The target was the regulatory protein RecX from Kangiellaceae.

Target sequence: MKKEKPKRDYKMIAMDLLARREHSRRELLDKLKVRGFEGEEVEAYLDRLAERNLQSDQRFARSFMRVRIETGYGPLRIQQELKKKGIDEHQISLLFEEMDIDWYKTALSIWQKKYNQLPGNDLKLKAKQARFMQYRGFDFDTINRILSRTSIESDE

Starting minibinder sequence: SSVSSVEELTDQRVLRLYKYLKELNGESGGDDDDDDENYSSVTEAEEAEDRRILAALIAKDGEAEVYRQIKKVLLA

Computed backbone of the complex, before any changes:
Amino acid sequence: MKKEKPKRDYKMIAMDLLARREHSRRELLDKLKVRGFEGEEVEAYLDRLAERNLQSDQRFARSFMRVRIETGYGPLRIQQELKKKGIDEHQISLLFEEMDIDWYKTALSIWQKKYNQLPGNDLKLKAKQARFMQYRGFDFDTINRILSRTSIESDE
Amino acid sequence: SSVSSVEELTDQRVLRLYKYLKELNGESGGDDDDDDENYSSVTEAEEAEDRRILAALIAKDGEAEVYRQIKKVLLA
């Protein structure tokens, strides 16, 4: 259906998006561009939304990070995804410091939920488990600490 | 502690009331809801208070007028 006022259509679209959930500025720009809206007027409007605190990269990034950690993603993947959403690396680093995440504990929790079976001498199983944990975004040191344990019950 | 008009509310609260009003009218999920991850910072207590405020405004001024006030604030 053809919209009556194209310039105001992008304002309502942005508002509907923000009403559903937090968005980064980059995410809003991309969604509006797909719908044929871009340029200085659109960017100025998004700047006004940020000034009114209706849009916030900080709030988006914090909420996004919290959800991804709860889903069981590691820092490498979360950083990659936030960069893709237009959050700069300095802001990502500050958020990681703010949240003070125990990445070993989060990695262990996801490993327990998925496998809860140490690979032992089974090199094929160890490789499979390591690949999954790497895909989740955990670094080598964290994965190795988990998979090289000798007993699940002795891990106090 | 009743709220007498939408203009007394913060822009963030007005945006949340907009969401809830759309839900009441069966307008959930607008034009683009294919990216529906839960990136919200609103607590259950905050949501309950927001819904109470919306109900009070609707009872006072009627739904159509509340909707008009909300859109006026948001699109300003």
């Amino acid at each position: 259906m053809k919209k009556e006022k194209p310039k105001r259509d992008y304002k309502m679209i942005a508002m509907d998006l923000l009403a559903r959930r937090e968005h980064s500025r980059r995410e809003l720009l991309d969604k509006l561009k797909v719908r044929g809206f871009e340029g200085e007027e659109v960017e100025a409007y998004l700047d006004r939304l940020a000034e009114r605190n209706l849009q916030s990269d900080q709030r988006f990034a914090r909420s996004f990070m919290r959800v991804r950690i709860e889903t069981g993603y590691g820092p490498l993947r979360i950083q990659q995804e936030l960069k893709k959403k237009g959050i700069d690396e300095h802001q990502i680093s500050l958020l990681f410091e703010e949240m003070d995440i125990d990445w070993y504990k989060t990695a262990l929790s996801i490993w327990q939920k998925k496998y809860n079976q140490l690979p032992g001498n089974d090199l094929k199983l160890k490789a499979k488990q390591a690949r999954f944990m790497q895909y989740r975004g955990f670094d080598f040191d964290t994965i190795n600490r988990i998979l090289s344990r000798t007993s699940i019950e002795s891990d106090e | 502690s009743s709220v007498s008009s939408v203009e007394e509310l913060t822009d963030q609260r007005v945006l949340r009331l907009y969401k809830y009003l759309k839900e009441l009218n069966g307008e959930s999920g607008g034009d683009d809801d294919d990216d529906d991850e839960n990136y919200s910072s609103v607590t259950e207590a905050e949501e309950a208070e927001d819904r109470r405020i919306l109900a009070a405004l609707i009872a006072k001024d009627g739904e159509a007028e509340v909707y008009r006030q909300i859109k006026k604030v948001l699109l300003a």

All structures and changes in binding were computed predictions, and none was checked by experiment.

The first candidate changed Y to L at position 20, R to E at position 51 and K to N at position 60, all helical binder sites with no steady target contact. Its predicted binding was judged worse than that of the starting design, which remained the reference (the best design so far). The new residues also made no steady contact, so direct interactions did not explain the loss.

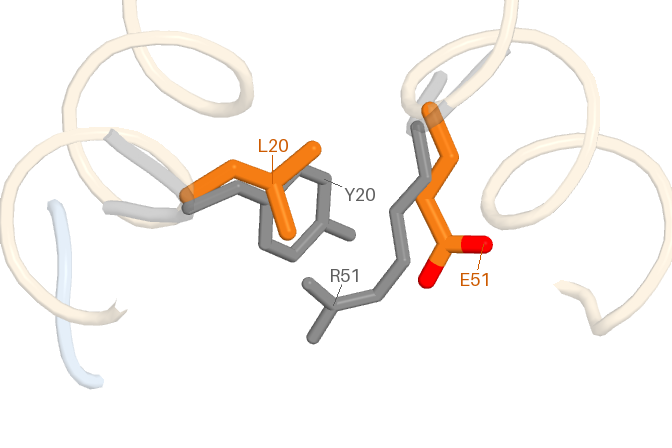
Y to L at position 20 and R to E at position 51, with old side chains gray and new ones orange; target residues, blue in close-ups, were too distant to draw. Here and below, any dashes link polar atoms that lie close in one sampled model; only those that persist from model to model count as bonds in the text.

Candidate 2 altered the binder's loop: D to E at position 33, D to Y at 35, N to V at 38 and Y to T at 39. D33 had no steady partner, D35 formed a salt bridge with target R21, and N38 grazed target V67. Y39 lay against target R21, F60, F64 and V67. With these mutations, the binder appeared to match the reference in predicted binding, and they were not kept. The salt bridge and tyrosine packing disappeared, but V38 settled against target R21, possibly compensating in part.

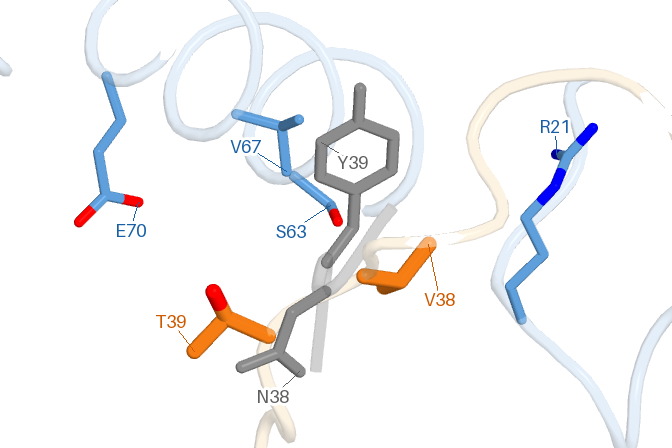
Y to T at position 39 and N to V at position 38 near target R21, S63, V67 and E70, with the old binder overlaid on the new pose.

Candidate 3 changed D to W at position 11 and L to M at position 15, in helix 1. D11 had formed a salt bridge with target R52, while L15 nestled among target M15, L18, A19 and L54. Predicted affinity diminished. Tryptophan touched target R52 and L54 without pairing charges, and methionine no longer reached target L18. Either loss could have been responsible.

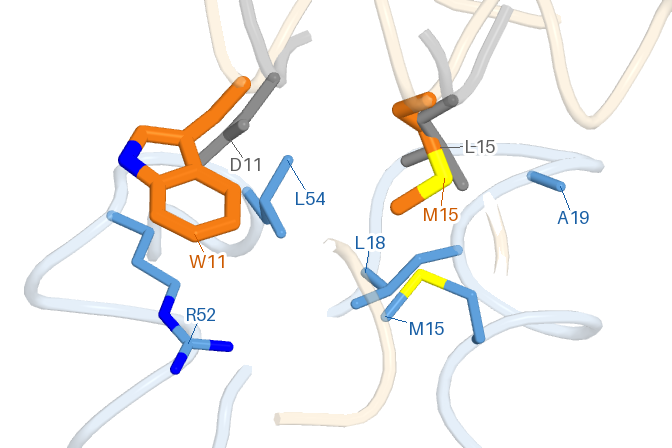
L to M at position 15 and D to W at position 11, with target M15, L18, A19, R52 and L54.

Candidate 4 changed Q to L at position 12 in helix 1 and S to N at position 40 in the loop. Q12 had hydrogen-bonded to target N53, and S40 had brushed target S63. With both mutations, the binder was expected to bind better, and it became the reference. L12 rested against target R59, while N40 made only glancing contacts. Leucine may have suited the hydrocarbon stretch of the arginine side chain, although neither mutation was tested alone.

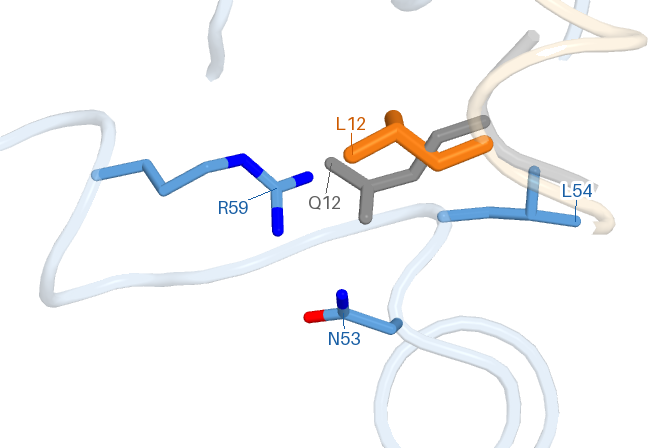
Q to L at position 12, with target N53, L54 and R59.

Candidate 5 changed L to E at position 12, G to S at 29, N to S at 38 and V to R at 73. L12 had contacted target R59, loop residues G29 and N38 had skimmed the target, and the V73 backbone in helix 3 had hydrogen-bonded to target R52. The prediction was reduced binding. E12 traded the R59 contact for a hydrogen bond to target N53, and R73 kept the backbone bond but placed positive charge beside R52. Lost packing and repulsion were both plausible causes.

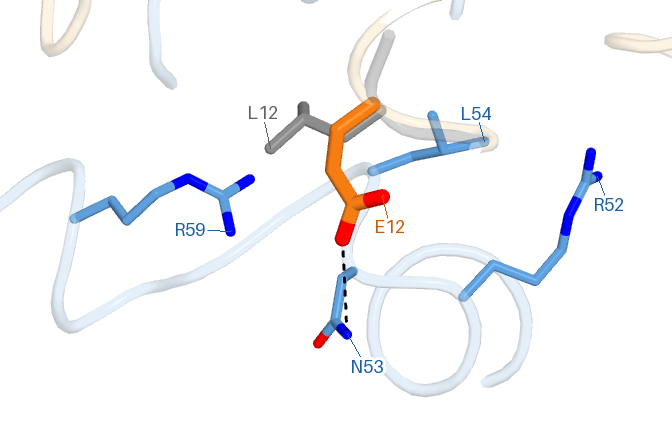
L to E at position 12, with target R52, N53, L54 and R59.

Candidate 6 changed S to G at position 28 in the loop, D to F at 50 in helix 2 and K to L at 71 in helix 3. Only K71 had reached the target, lightly, at M12. The computed verdict was favorable, and this became the reference. L71 made fuller contact with target M12, a reasonable nonpolar pairing, while G28 grazed target R20 and F50 had no steady partner. Binder R16 also gained a salt bridge to target E22. The benefit could not be assigned to one mutation.

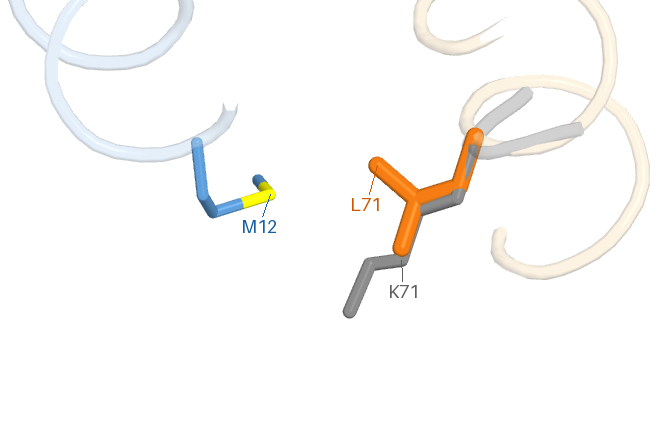
K to L at position 71, with target M12.

Candidate 7 changed L to F at position 15, R to E at 16 and D to E at 34. L15 had occupied the nonpolar patch around target L18, R16 had paired with target E22, and D34 had no steady contact. Modelled binding was judged far worse than the reference's. F15 touched the same patch, while E16 and E34 found no partner. The charge reversal removed a salt bridge, and the bulkier ring may also have fitted poorly.

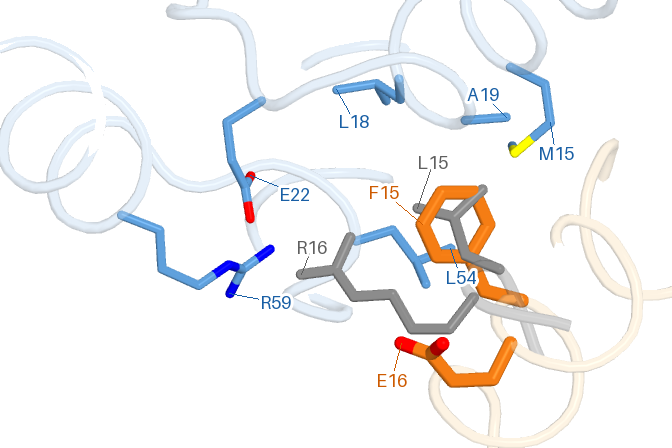
L to F at position 15 and R to E at position 16, with target M15, L18, A19, E22, L54 and R59.

Candidate 8 changed D to L at position 11, D to H at 33 and D to P at 34. D11 and D33 had formed salt bridges with target R52 and R35, respectively, while D34 was unengaged. In the prediction, the binder appeared to underperform the reference. L11 still lay against target R52 and L54, but both bridges were gone. As with tryptophan, packing at position 11 may not have replaced the charge, and proline could also have constrained the loop.

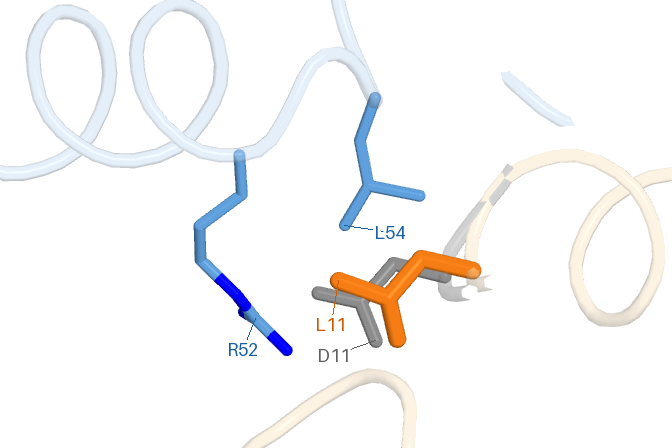
D to L at position 11, with target R52 and L54.

Candidate 9 changed L to F at position 12, D to E at 31, D to S at 34 and V to E at 73. L12 had touched target R59, D31 had brushed target L17, R20 and R35, D34 was free, and the V73 backbone had bonded to target R52. Predicted affinity fell sharply. E31 gained salt bridges to target R8 and R35, though it approached the like-charged target D16. F12 and E73 kept the earlier contacts, but binder D11 and R16 lost their salt bridges. Disturbance of helix 1 may have outweighed the richer loop contacts.

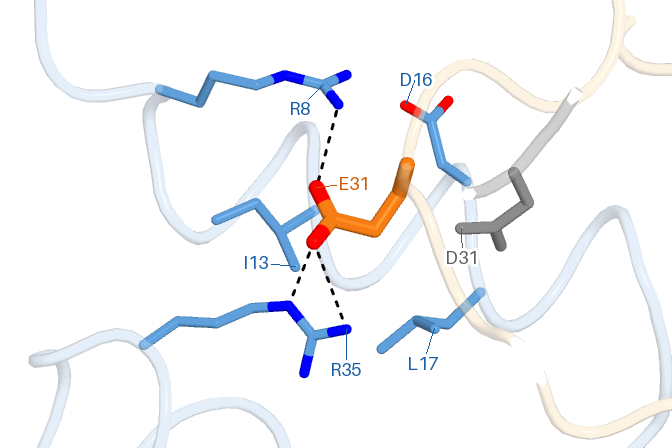
D to E at position 31 near target R8, I13, D16, L17 and R35, with the old binder overlaid on the new pose.

Candidate 10 changed L to D at position 12, Y to L at 39, S to M at 41 and V to E at 73. L12 and V73 had engaged target R59 and R52. Y39 had covered the patch around target F60 and F64, and both its backbone and S41 had hydrogen-bonded to target E22. With these mutations, the binder was expected to bind far worse. D12 lost R59, L39 stayed on the patch, and M41 lay against target R66. Both hydrogen bonds to E22 vanished, which probably added to the cost of losing leucine at position 12.

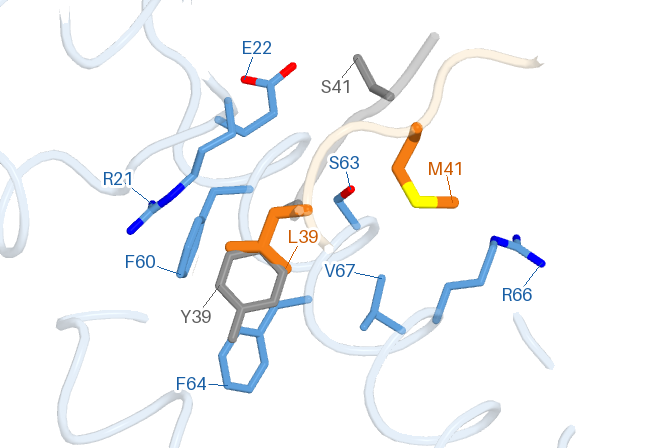
Y to L at position 39 and S to M at position 41, with target R21, E22, F60, S63, F64, R66 and V67.

Candidate 11 changed L to H at position 12, D to Y at 33 and S to H at 41. The old residues had contacted target R59, R35 and E22, respectively. The prediction was greatly reduced binding. H12 stayed against R59, Y33 leaned on target L17 and R35, and H41 hydrogen-bonded to target S63 instead of E22. The salt bridges from binder positions 16 and 33 were lost, suggesting that the new packing was a poor substitute for charge pairing.

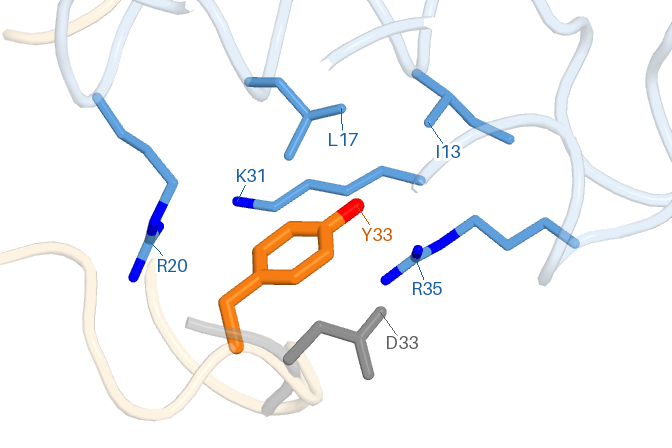
D to Y at position 33, with target I13, L17, R20, K31 and R35.

Candidate 12 changed R to G at position 16 and V to I at position 73. R16 had paired with target E22 while lying near target R59, and the V73 backbone had bonded to target R52. The computed verdict was unfavorable. I73 preserved that bond, whereas G16 made no steady contact. Position 16 was the likelier cause, since glycine removed the salt bridge and tends to destabilize helices.

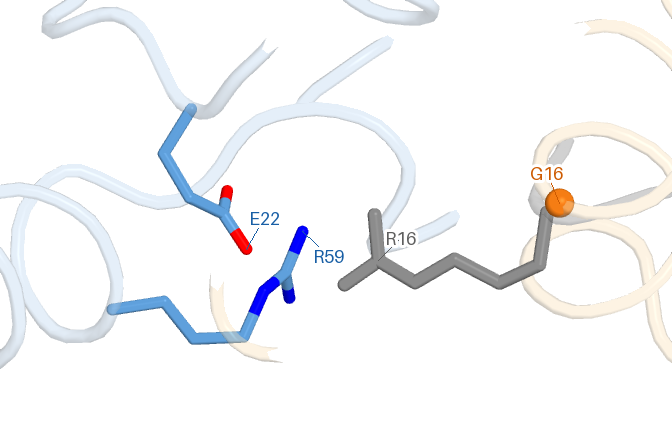
R to G at position 16, with target E22 and R59.

Candidate 13 changed Y to V at position 39 and L to A at position 74. Y39 had spanned target R21, F60, S63, F64 and V67, and L74 in helix 3 had rested on target M15. Predicted binding was judged far worse than the reference's. The binder could not be placed reliably, so its new contacts were unknown. Shrinking side chains at separate nonpolar patches may have removed too much packing, although threonine at position 39 had been tolerated in a differently mutated loop.

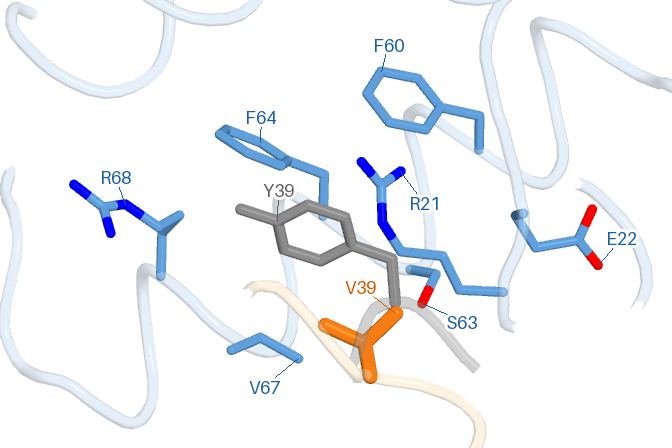
Y to V at position 39, with target R21, E22, F60, S63, F64, V67 and R68.

Candidate 14 changed L to F at position 12 and K to L at position 19, helix 1 sites that had touched target R59 and A19, respectively. The modelled binder appeared to fall far short of the reference. Both new residues kept those partners, but binder D11 and R16 lost their salt bridges. The same losses had accompanied F12 in candidate 9, suggesting that the ring shifted the helix, though it was never tested alone.

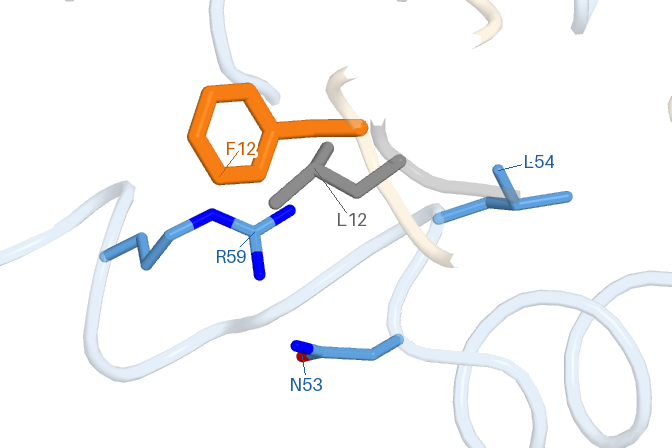
L to F at position 12, with target N53, L54 and R59.

Candidate 15 changed R to K at position 16, K to N at 22 and D to H at 31. R16 and K22 had formed salt bridges with target E22 and D16, respectively, while D31 made only light contacts. Predicted affinity diminished. K16 retained its bridge, but N22 merely grazed target D16, and H31 brushed target R20. The shorter, uncharged side chain at position 22 offered the simplest explanation.

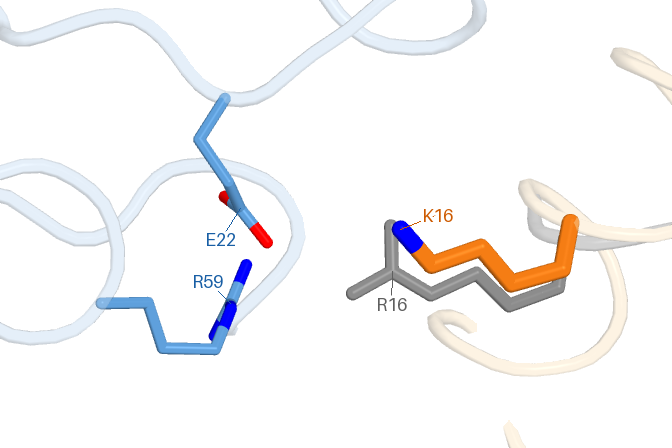
R to K at position 16, with target E22 and R59.

Candidate 16 changed L to Y at position 71, L to F at 74 and L to W at 75. Together these helix 3 leucines had covered target K11, M12 and M15. With aromatic residues there, the binder was expected to bind far worse. Each retained its partners, so the local contacts did not explain the drop. The larger rings may have altered the binder's seating, as its loop lost contacts with target S63 and R66.

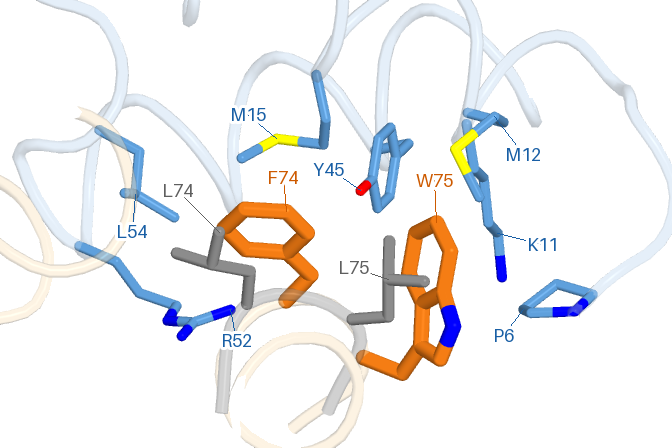
L to W at position 75 and L to F at position 74, with target K11, M12, M15, Y45 and R52 among the residues drawn.

Candidate 17 changed D to E at position 31, N to T at 40, E to Q at 49 and Y to R at 67. D31 had skimmed target L17, R20 and R35, and the N40 backbone had hydrogen-bonded to target R66. Helical residues E49 and Y67 had no steady contact. The prediction was enhanced binding, and the mutations were kept. T40 preserved the backbone bond, while the other new residues had no steady partner. Binder D32 gained a salt bridge with target R35, so the benefit may have been indirect.

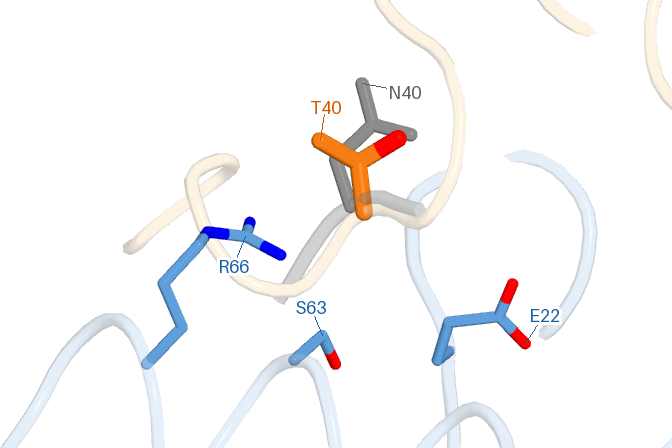
N to T at position 40, with target E22, S63 and R66.

Candidate 17, which built on candidates 4 and 6, was the best design overall. It was predicted to bind far better than the starting design, through a confidently modelled interface.

Final sequence: SSVSSVEELTDLRVLRLYKYLKELNGEGGGEDDDDDENYTSVTEAEEAQFRRILAALIAKDGEAEVRRQILKVLLA

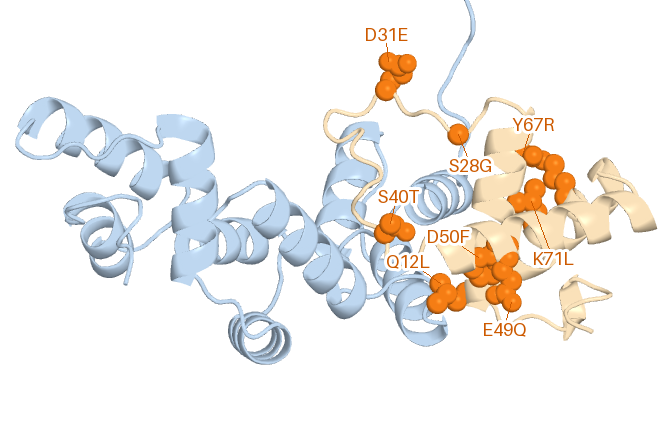
The final complex, with the target pale blue, the binder pale orange and side chains that differ from the start shown as orange spheres.

Because mutations were always combined, preferences at single positions remained inferences. In binder helix 1, the predictions favored leucine at position 12 against target R59 and at 15 against target M15, L18, A19 and L54. Around these, they favored an acid at 11 for target R52 and basic residues at 16 and 22 for target E22 and D16. Binder Y18, never varied, added packing and a hydrogen bond to target D16. In helix 3, leucines at 71, 74 and 75 suited the surface formed by target K11, M12 and M15.

In the loop, the favored design placed acidic residues at 32 and 34 near target R21, K31 and R35, tyrosine at 39 against target F60, F64 and V67, the backbone of 40 against target R66, and serine at 41 within hydrogen-bonding reach of target E22. The predictions disfavored combinations that replaced interface leucines with aromatic residues, put an acid at position 12, removed the helix 1 salt bridges, or shrank the side chains at 39 and 74 together.